The binder covers a patch of the chemotaxis protein CheW, from Bacillota, made mostly of beta strands. Glutamates and hydrophobic side chains share one stretch of strand, with arginines nearby and a small hydrophobic helical surface alongside.

Target sequence: MSENQLVVFRLGGEEYGIDILVVKEIIRYRKTVKLPECPDFVEGIINYRDSIVPILDLNKRFKLGGKETGDSTRVIIVGIGGLNGRQVGFMVDEVEEVLRLDEACIEEPPETVASSMDRQFIRGVGKLEGRLIIILDIEKVLSETEKAHLQEISE

Starting design, a 66-residue minibinder: QPESEKDRKIRYGLAVLKTKHYLEQMGMTDISDEELIEALAVFYGFTPEEGREAMRYYEERYLAAQ

The binder's first helix lies across this patch. Its K6 and D7 pair with opposite charges on the target, while I10, L14, L17, K18 and H21 follow a largely hydrophobic track. Binder R61 and Y62 reach in from the third helix. All structures and outcomes here are computed predictions, untested by experiment. Each candidate is made from, and compared with, the template, meaning the best design so far.

Q: Would S4W/D7Q/K18M/H21Y be expected to bind less well than the template?

A: Yes, far weaker binding is predicted. In the template, binder D7 forms a salt bridge with target R74, and binder K18 hydrogen-bonds to the backbone of target V23. Glutamine lacks the charge and methionine's side chain cannot donate that bond, which may contribute. The candidate cannot be placed reliably on the target, and no single edit can be blamed.

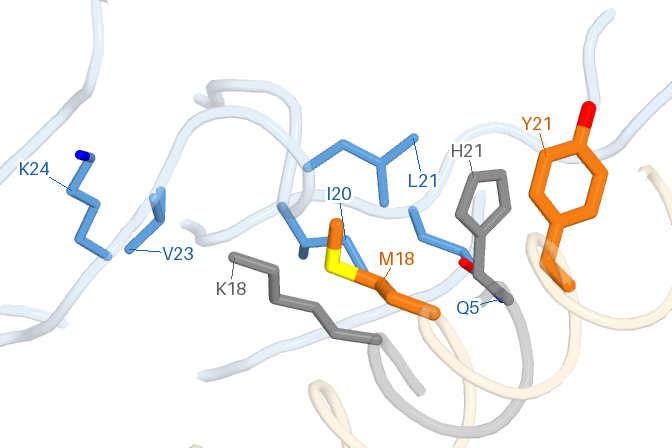
K18M/H21Y overlaid on the template's pose near target I20, L21 and V23, with old side chains gray, new ones orange and target residues blue. The close-ups each come from a single predicted structure, whose polar contacts are dashed; the text follows the consensus of the predictions, so the two can differ.

Q: Is Q1Y/D7I/I10F/K18F predicted to be worse at binding than the template?

A: Yes, it is predicted to be much worse. Binder I10 ordinarily rests against target V95, E96 and E97, where phenylalanine may be too bulky, and the charges of binder D7 and K18 also disappear. With no dependable model of the complex, these remain possible reasons only.

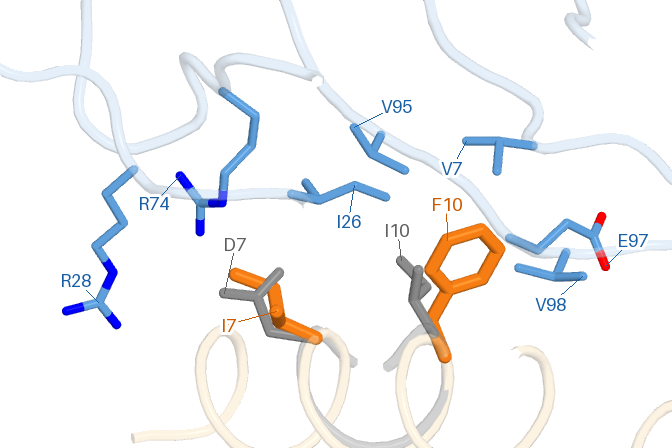
D7I/I10F overlaid on the template's pose, with target R28, R74, V95 and E97.

Q: If we swap in K6W/D7E/I10W/L17E, is the binder expected to hold on any differently?

A: Yes, it is expected to lose much of its hold. Tryptophan cannot replace the salt bridges from binder K6 to target E94 and E96, and L17E puts a charge where leucine lay against target Q5 and I20. Either could be costly, but no clear binding arrangement emerges to inspect.

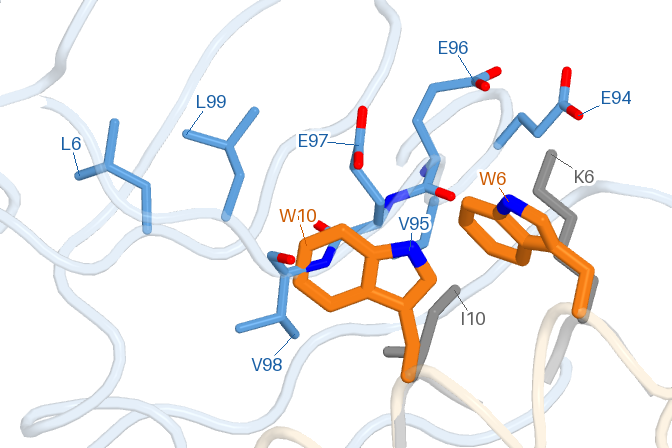
K6W/I10W overlaid on the template's pose, with target E94 through L99.

Q: Give a verdict on K9E/F43Y: tighter, looser, or the same predicted binding?

A: Tighter, by prediction. Binder position 9, in the first helix, and position 43, in the second, make no lasting contact with the target before or after, so the contacts do not explain the gain. Both edits join the template.

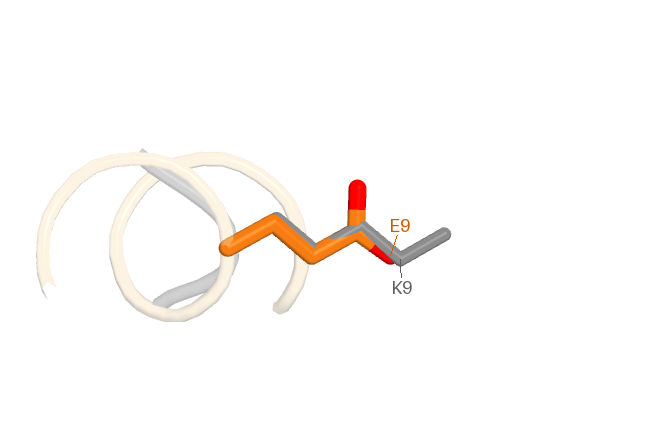
K9E, with no target residue close enough to draw.

Q: Could you help me check whether P2K/K6N is predicted to be a better binder than the template?

A: It is predicted to be a poorer one. Binder position 2, in the opening loop, keeps its backbone hydrogen bond to target R28. Binder N6 bonds to the backbone of target V95 but gives up the salt bridges to E94 and E96. The lost charge pairing is the likelier cause, although the edits are not separated.

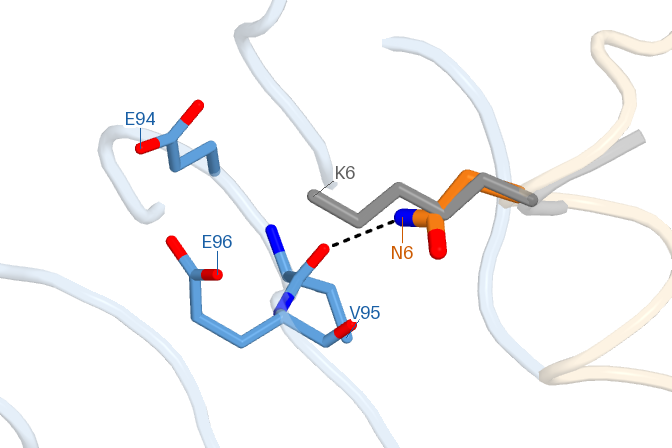
K6N beside target E94, V95 and E96.

Q: Would L17Y be expected to bind less well than the template?

A: Yes, weaker binding is predicted. The tyrosine keeps leucine's contacts with target Q5 and I20 and also reaches target L21. Elsewhere, however, binder K18 loses its packing against target I20, as does binder Y62 against target R100. The larger ring may gain its contact by disturbing the wider fit.

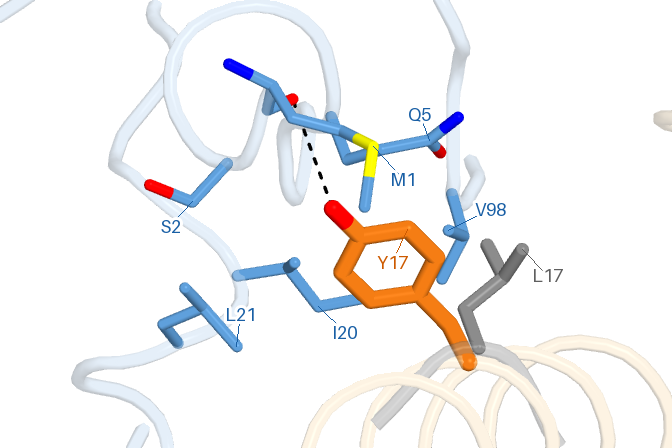
L17Y with target Q5, I20, L21 and V98.

Q: Is K6H/D7P/I10L/Y62L predicted to be worse at binding than the template?

A: Yes, the prediction is far worse, and the binder's placement becomes uncertain. The edits remove the charges at binder positions 6 and 7, put helix-disrupting proline in the first helix, and take away the ring that binder Y62 lays against target R100. Their separate costs are unknown.

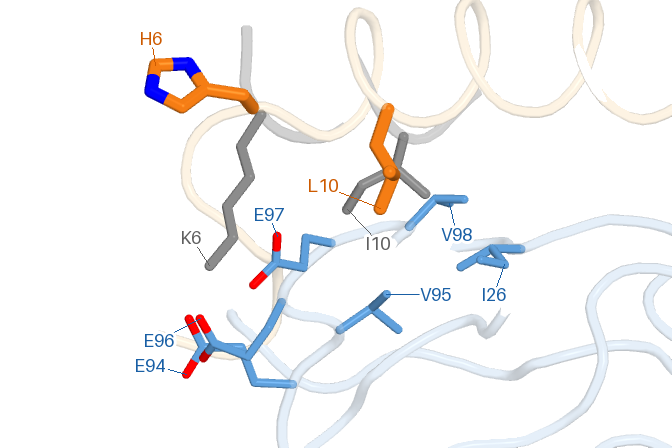
K6H/I10L overlaid on the template's pose, with target I26 and E94 through V98.

Q: If we swap in K18R/R61N, does the modelled hold on the target change?

A: Yes, the modelled hold weakens. Binder R18 hydrogen-bonds to the target backbone at I20 and L21 as well as V23, but no longer packs against L21. Binder N61 loses the salt bridge to target E97, and binder Y62 loses its packing with target R100. The added hydrogen bonds apparently do not offset the other changes.

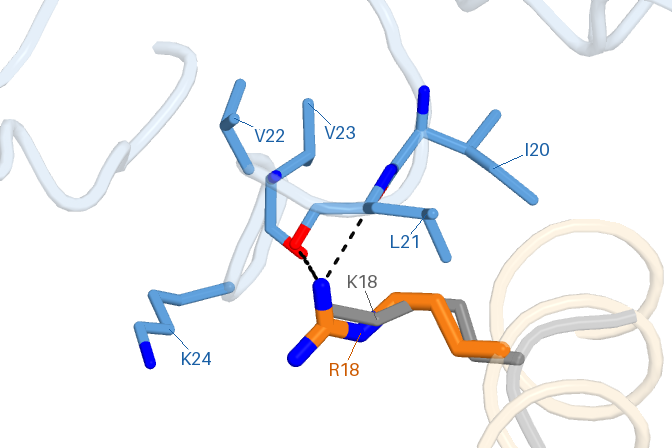
K18R beside target I20 through K24.

Q: What is the predicted verdict on E38D: tighter, looser, or the same?

A: About the same predicted binding. This second-helix residue keeps its charge and has no persistent target contact in either form. A salt bridge that binder D7 makes with target R28 in the current template drops out, suggesting that this pairing matters little. The template keeps E38.

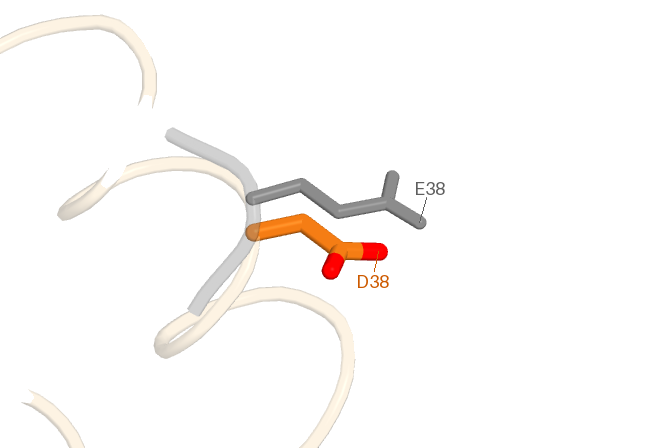
E38D, with no target residue close enough to draw.

Q: Could you check whether Q1Y/K6S is expected to be a better binder than the template?

A: It is expected to be a much poorer one. Binder position 1 leans on target R28 as either glutamine or tyrosine. Binder S6, short and neutral, only grazes target E96 and cannot form salt bridges. This again points to the charge at position 6, though Q1Y may share the cost.

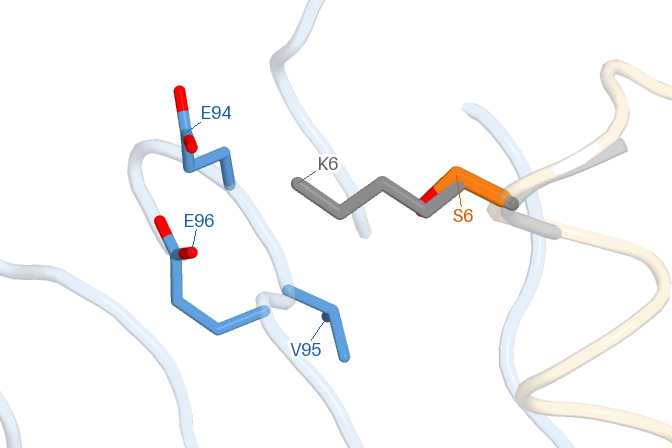
K6S beside target E94, V95 and E96.

Q: Would Q25E/T47S/E59V/A65S be expected to bind less well than the template?

A: No, better binding is predicted. None of these binder positions consistently touches the target, before or after. A backbone hydrogen bond appears between binder Y62 and target R100, so the benefit may be indirect, perhaps through how the third helix sits. No single edit can take the credit, and all four enter the template.

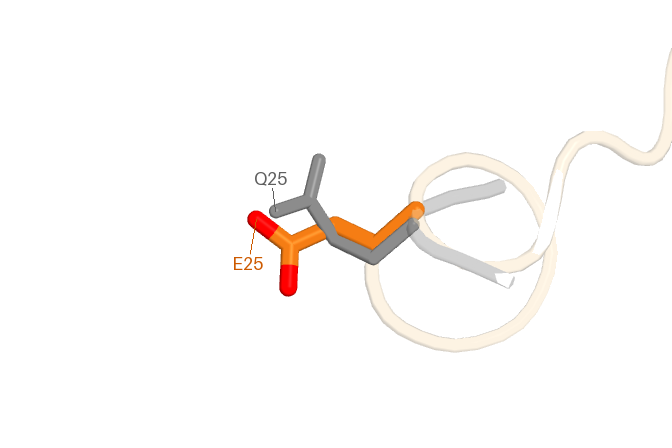
Q25E, with no target residue close enough to draw.

Q: Is S4Q/L17M/K18T/R61Y computed to be worse at binding than the template?

A: Yes, its computed binding is far worse. In the template, binder K18 lies along target I20 and L21 and reaches the backbone of V23, a distance threonine probably cannot span. The packing residue at binder position 17 and the charge at 61 change too. The modelled complex is too uncertain to show which matters.

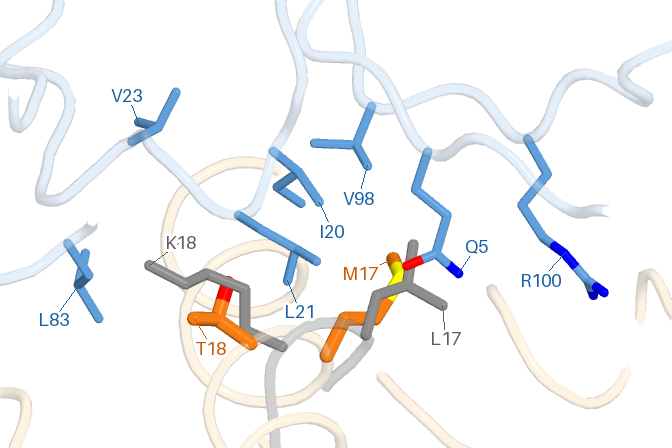
L17M/K18T with target Q5, I20, L21, V23 and R100.

Q: If we swap in K6Q/D7E/L14K/H21Y, is the binder predicted to hold on any differently?

A: Yes, its predicted hold falls sharply, and it finds no convincing position on the target. Binder L14 normally nestles against target I20 and V23, an unfavorable setting for lysine's charge, while K6Q removes a charge facing the target's glutamates. Both are plausible causes, but neither is isolated.

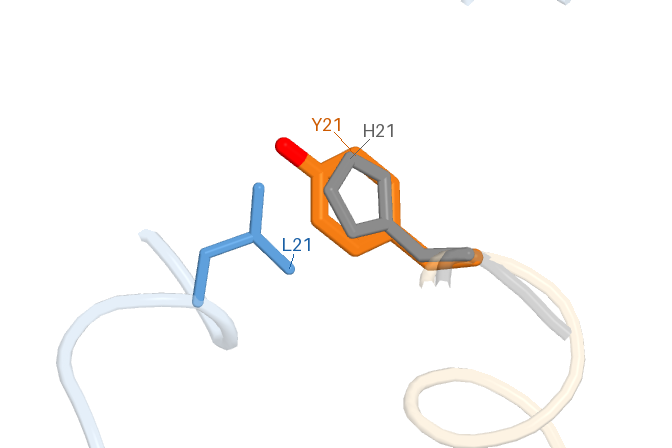
H21Y overlaid on the template's pose, beside target L21.

Q: Give a verdict on G13I: tighter, looser, or the same predicted binding?

A: Tighter, by prediction. Glycine at this first-helix position hardly reaches target V98, whereas isoleucine sits against it. The new side chain probably fills a hydrophobic gap, and replacing flexible glycine may also steady the helix. Binder Y62 gains a hydrogen bond to target Q5 and packing with target L99.

The improvement comes even though binder I10 and L17 lose contact with target E96 and R100, respectively, and binder R61 loses its salt bridge to target E97. G13I is carried into the template.

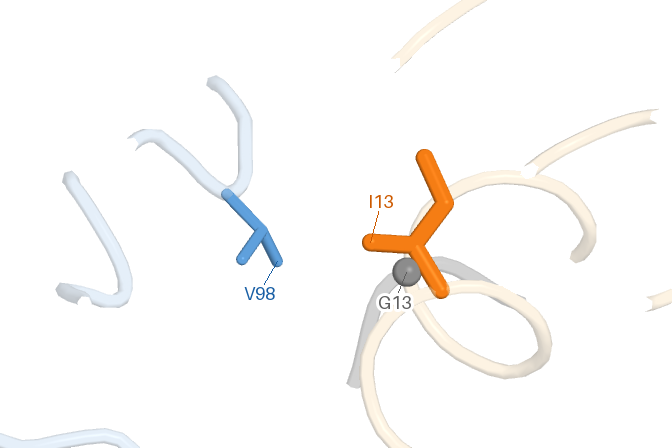
G13I beside target V98.

Q: Would you help me check whether K6Y is predicted to be a better binder than the template?

A: It is predicted to be a far poorer one. Tyrosine lies against target V95 and E96 and hydrogen-bonds to their backbone, but the salt bridges to E94 and E96 are gone. Because this edit stands alone, it is good evidence that packing and neutral hydrogen bonds do not substitute for a positive charge here.

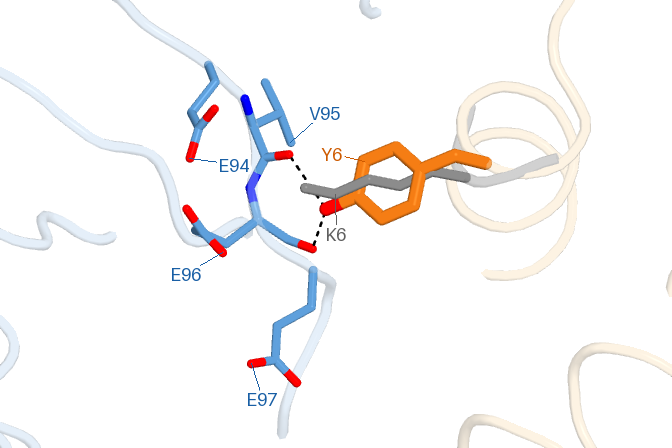
K6Y beside target E94 through E97.

Q: Would K6R be expected to bind less well than the template?

A: No, comparable binding is predicted. Arginine preserves the salt bridges to target E94 and E96 and the packing against E96, while the hydrogen bond to the V95 backbone is lost. Set beside the asparagine, serine and tyrosine candidates, this suggests that a long, positive side chain is what counts. The template keeps K6.

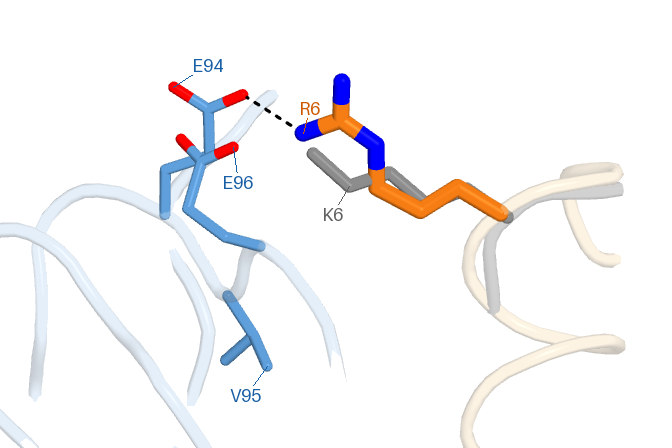
K6R beside target E94, V95 and E96.

Q: Is P2K/K6V/D7T/H21L predicted to be worse at binding than the template?

A: Yes, it is predicted to be much worse. Binder V6 and T7 cannot form salt bridges with the target's glutamates and R74, and both are beta-branched residues that suit a helix less well. The result fits the other losses of charge at position 6, but with combined edits and no trustworthy bound structure, the cause stays open.

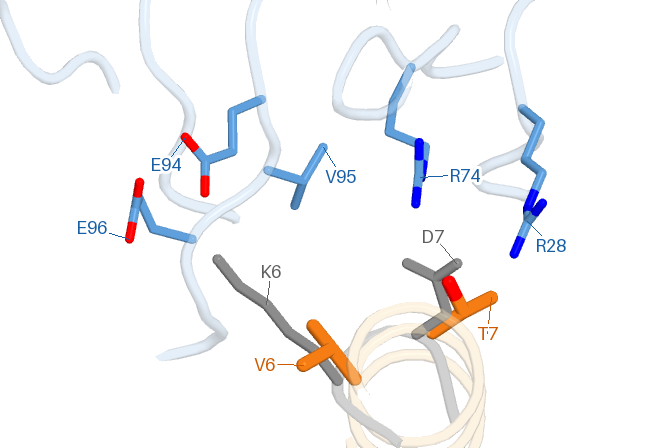
K6V/D7T overlaid on the template's pose, with target R28, R74, E94 and E96.

The best design overall carries K9E/G13I/Q25E/F43Y/T47S/E59V/A65S. It is predicted to bind far better than the starting design, and its interface is modelled with confidence.

Final sequence: QPESEKDREIRYILAVLKTKHYLEEMGMTDISDEELIEALAVYYGFSPEEGREAMRYYVERYLASQ

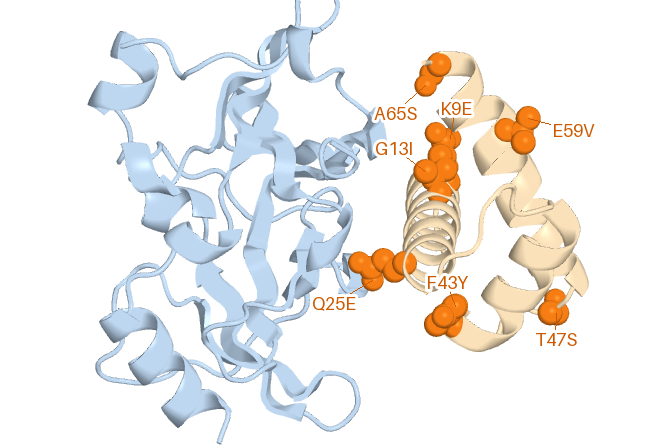
The whole final complex, with the target pale blue, the binder pale orange and side chains that differ from the start as orange spheres.

The predictions favor a helix that matches this target's charges at one end and covers its hydrophobic residues further along. The clearest preferences are lysine or arginine at binder position 6, facing target E94 and E96, and isoleucine over glycine at position 13, against target V98. At binder position 17, beside target Q5 and I20, leucine is favored over tyrosine.

Other contacts appear worth keeping, though these residues are only ever edited in combination. Binder D7 offers an acid to target R74. Aliphatic I10 covers target V95 and E97, and L14 covers target I20 and V23. Binder K18 supplies a long hydrogen-bond donor to the backbone of target V23, binder H21 rests on target L21, and binder Y62 brings a polar aromatic side chain to target Q5, V98 and L99.

The predictions disfavor neutral residues at position 6 and replacing several interface residues at once, and extra contacts alone are no guarantee of a gain. They favor keeping the charged and hydrophobic core of the interface, filling the space beside target V98, and exploring positions away from the contact surface.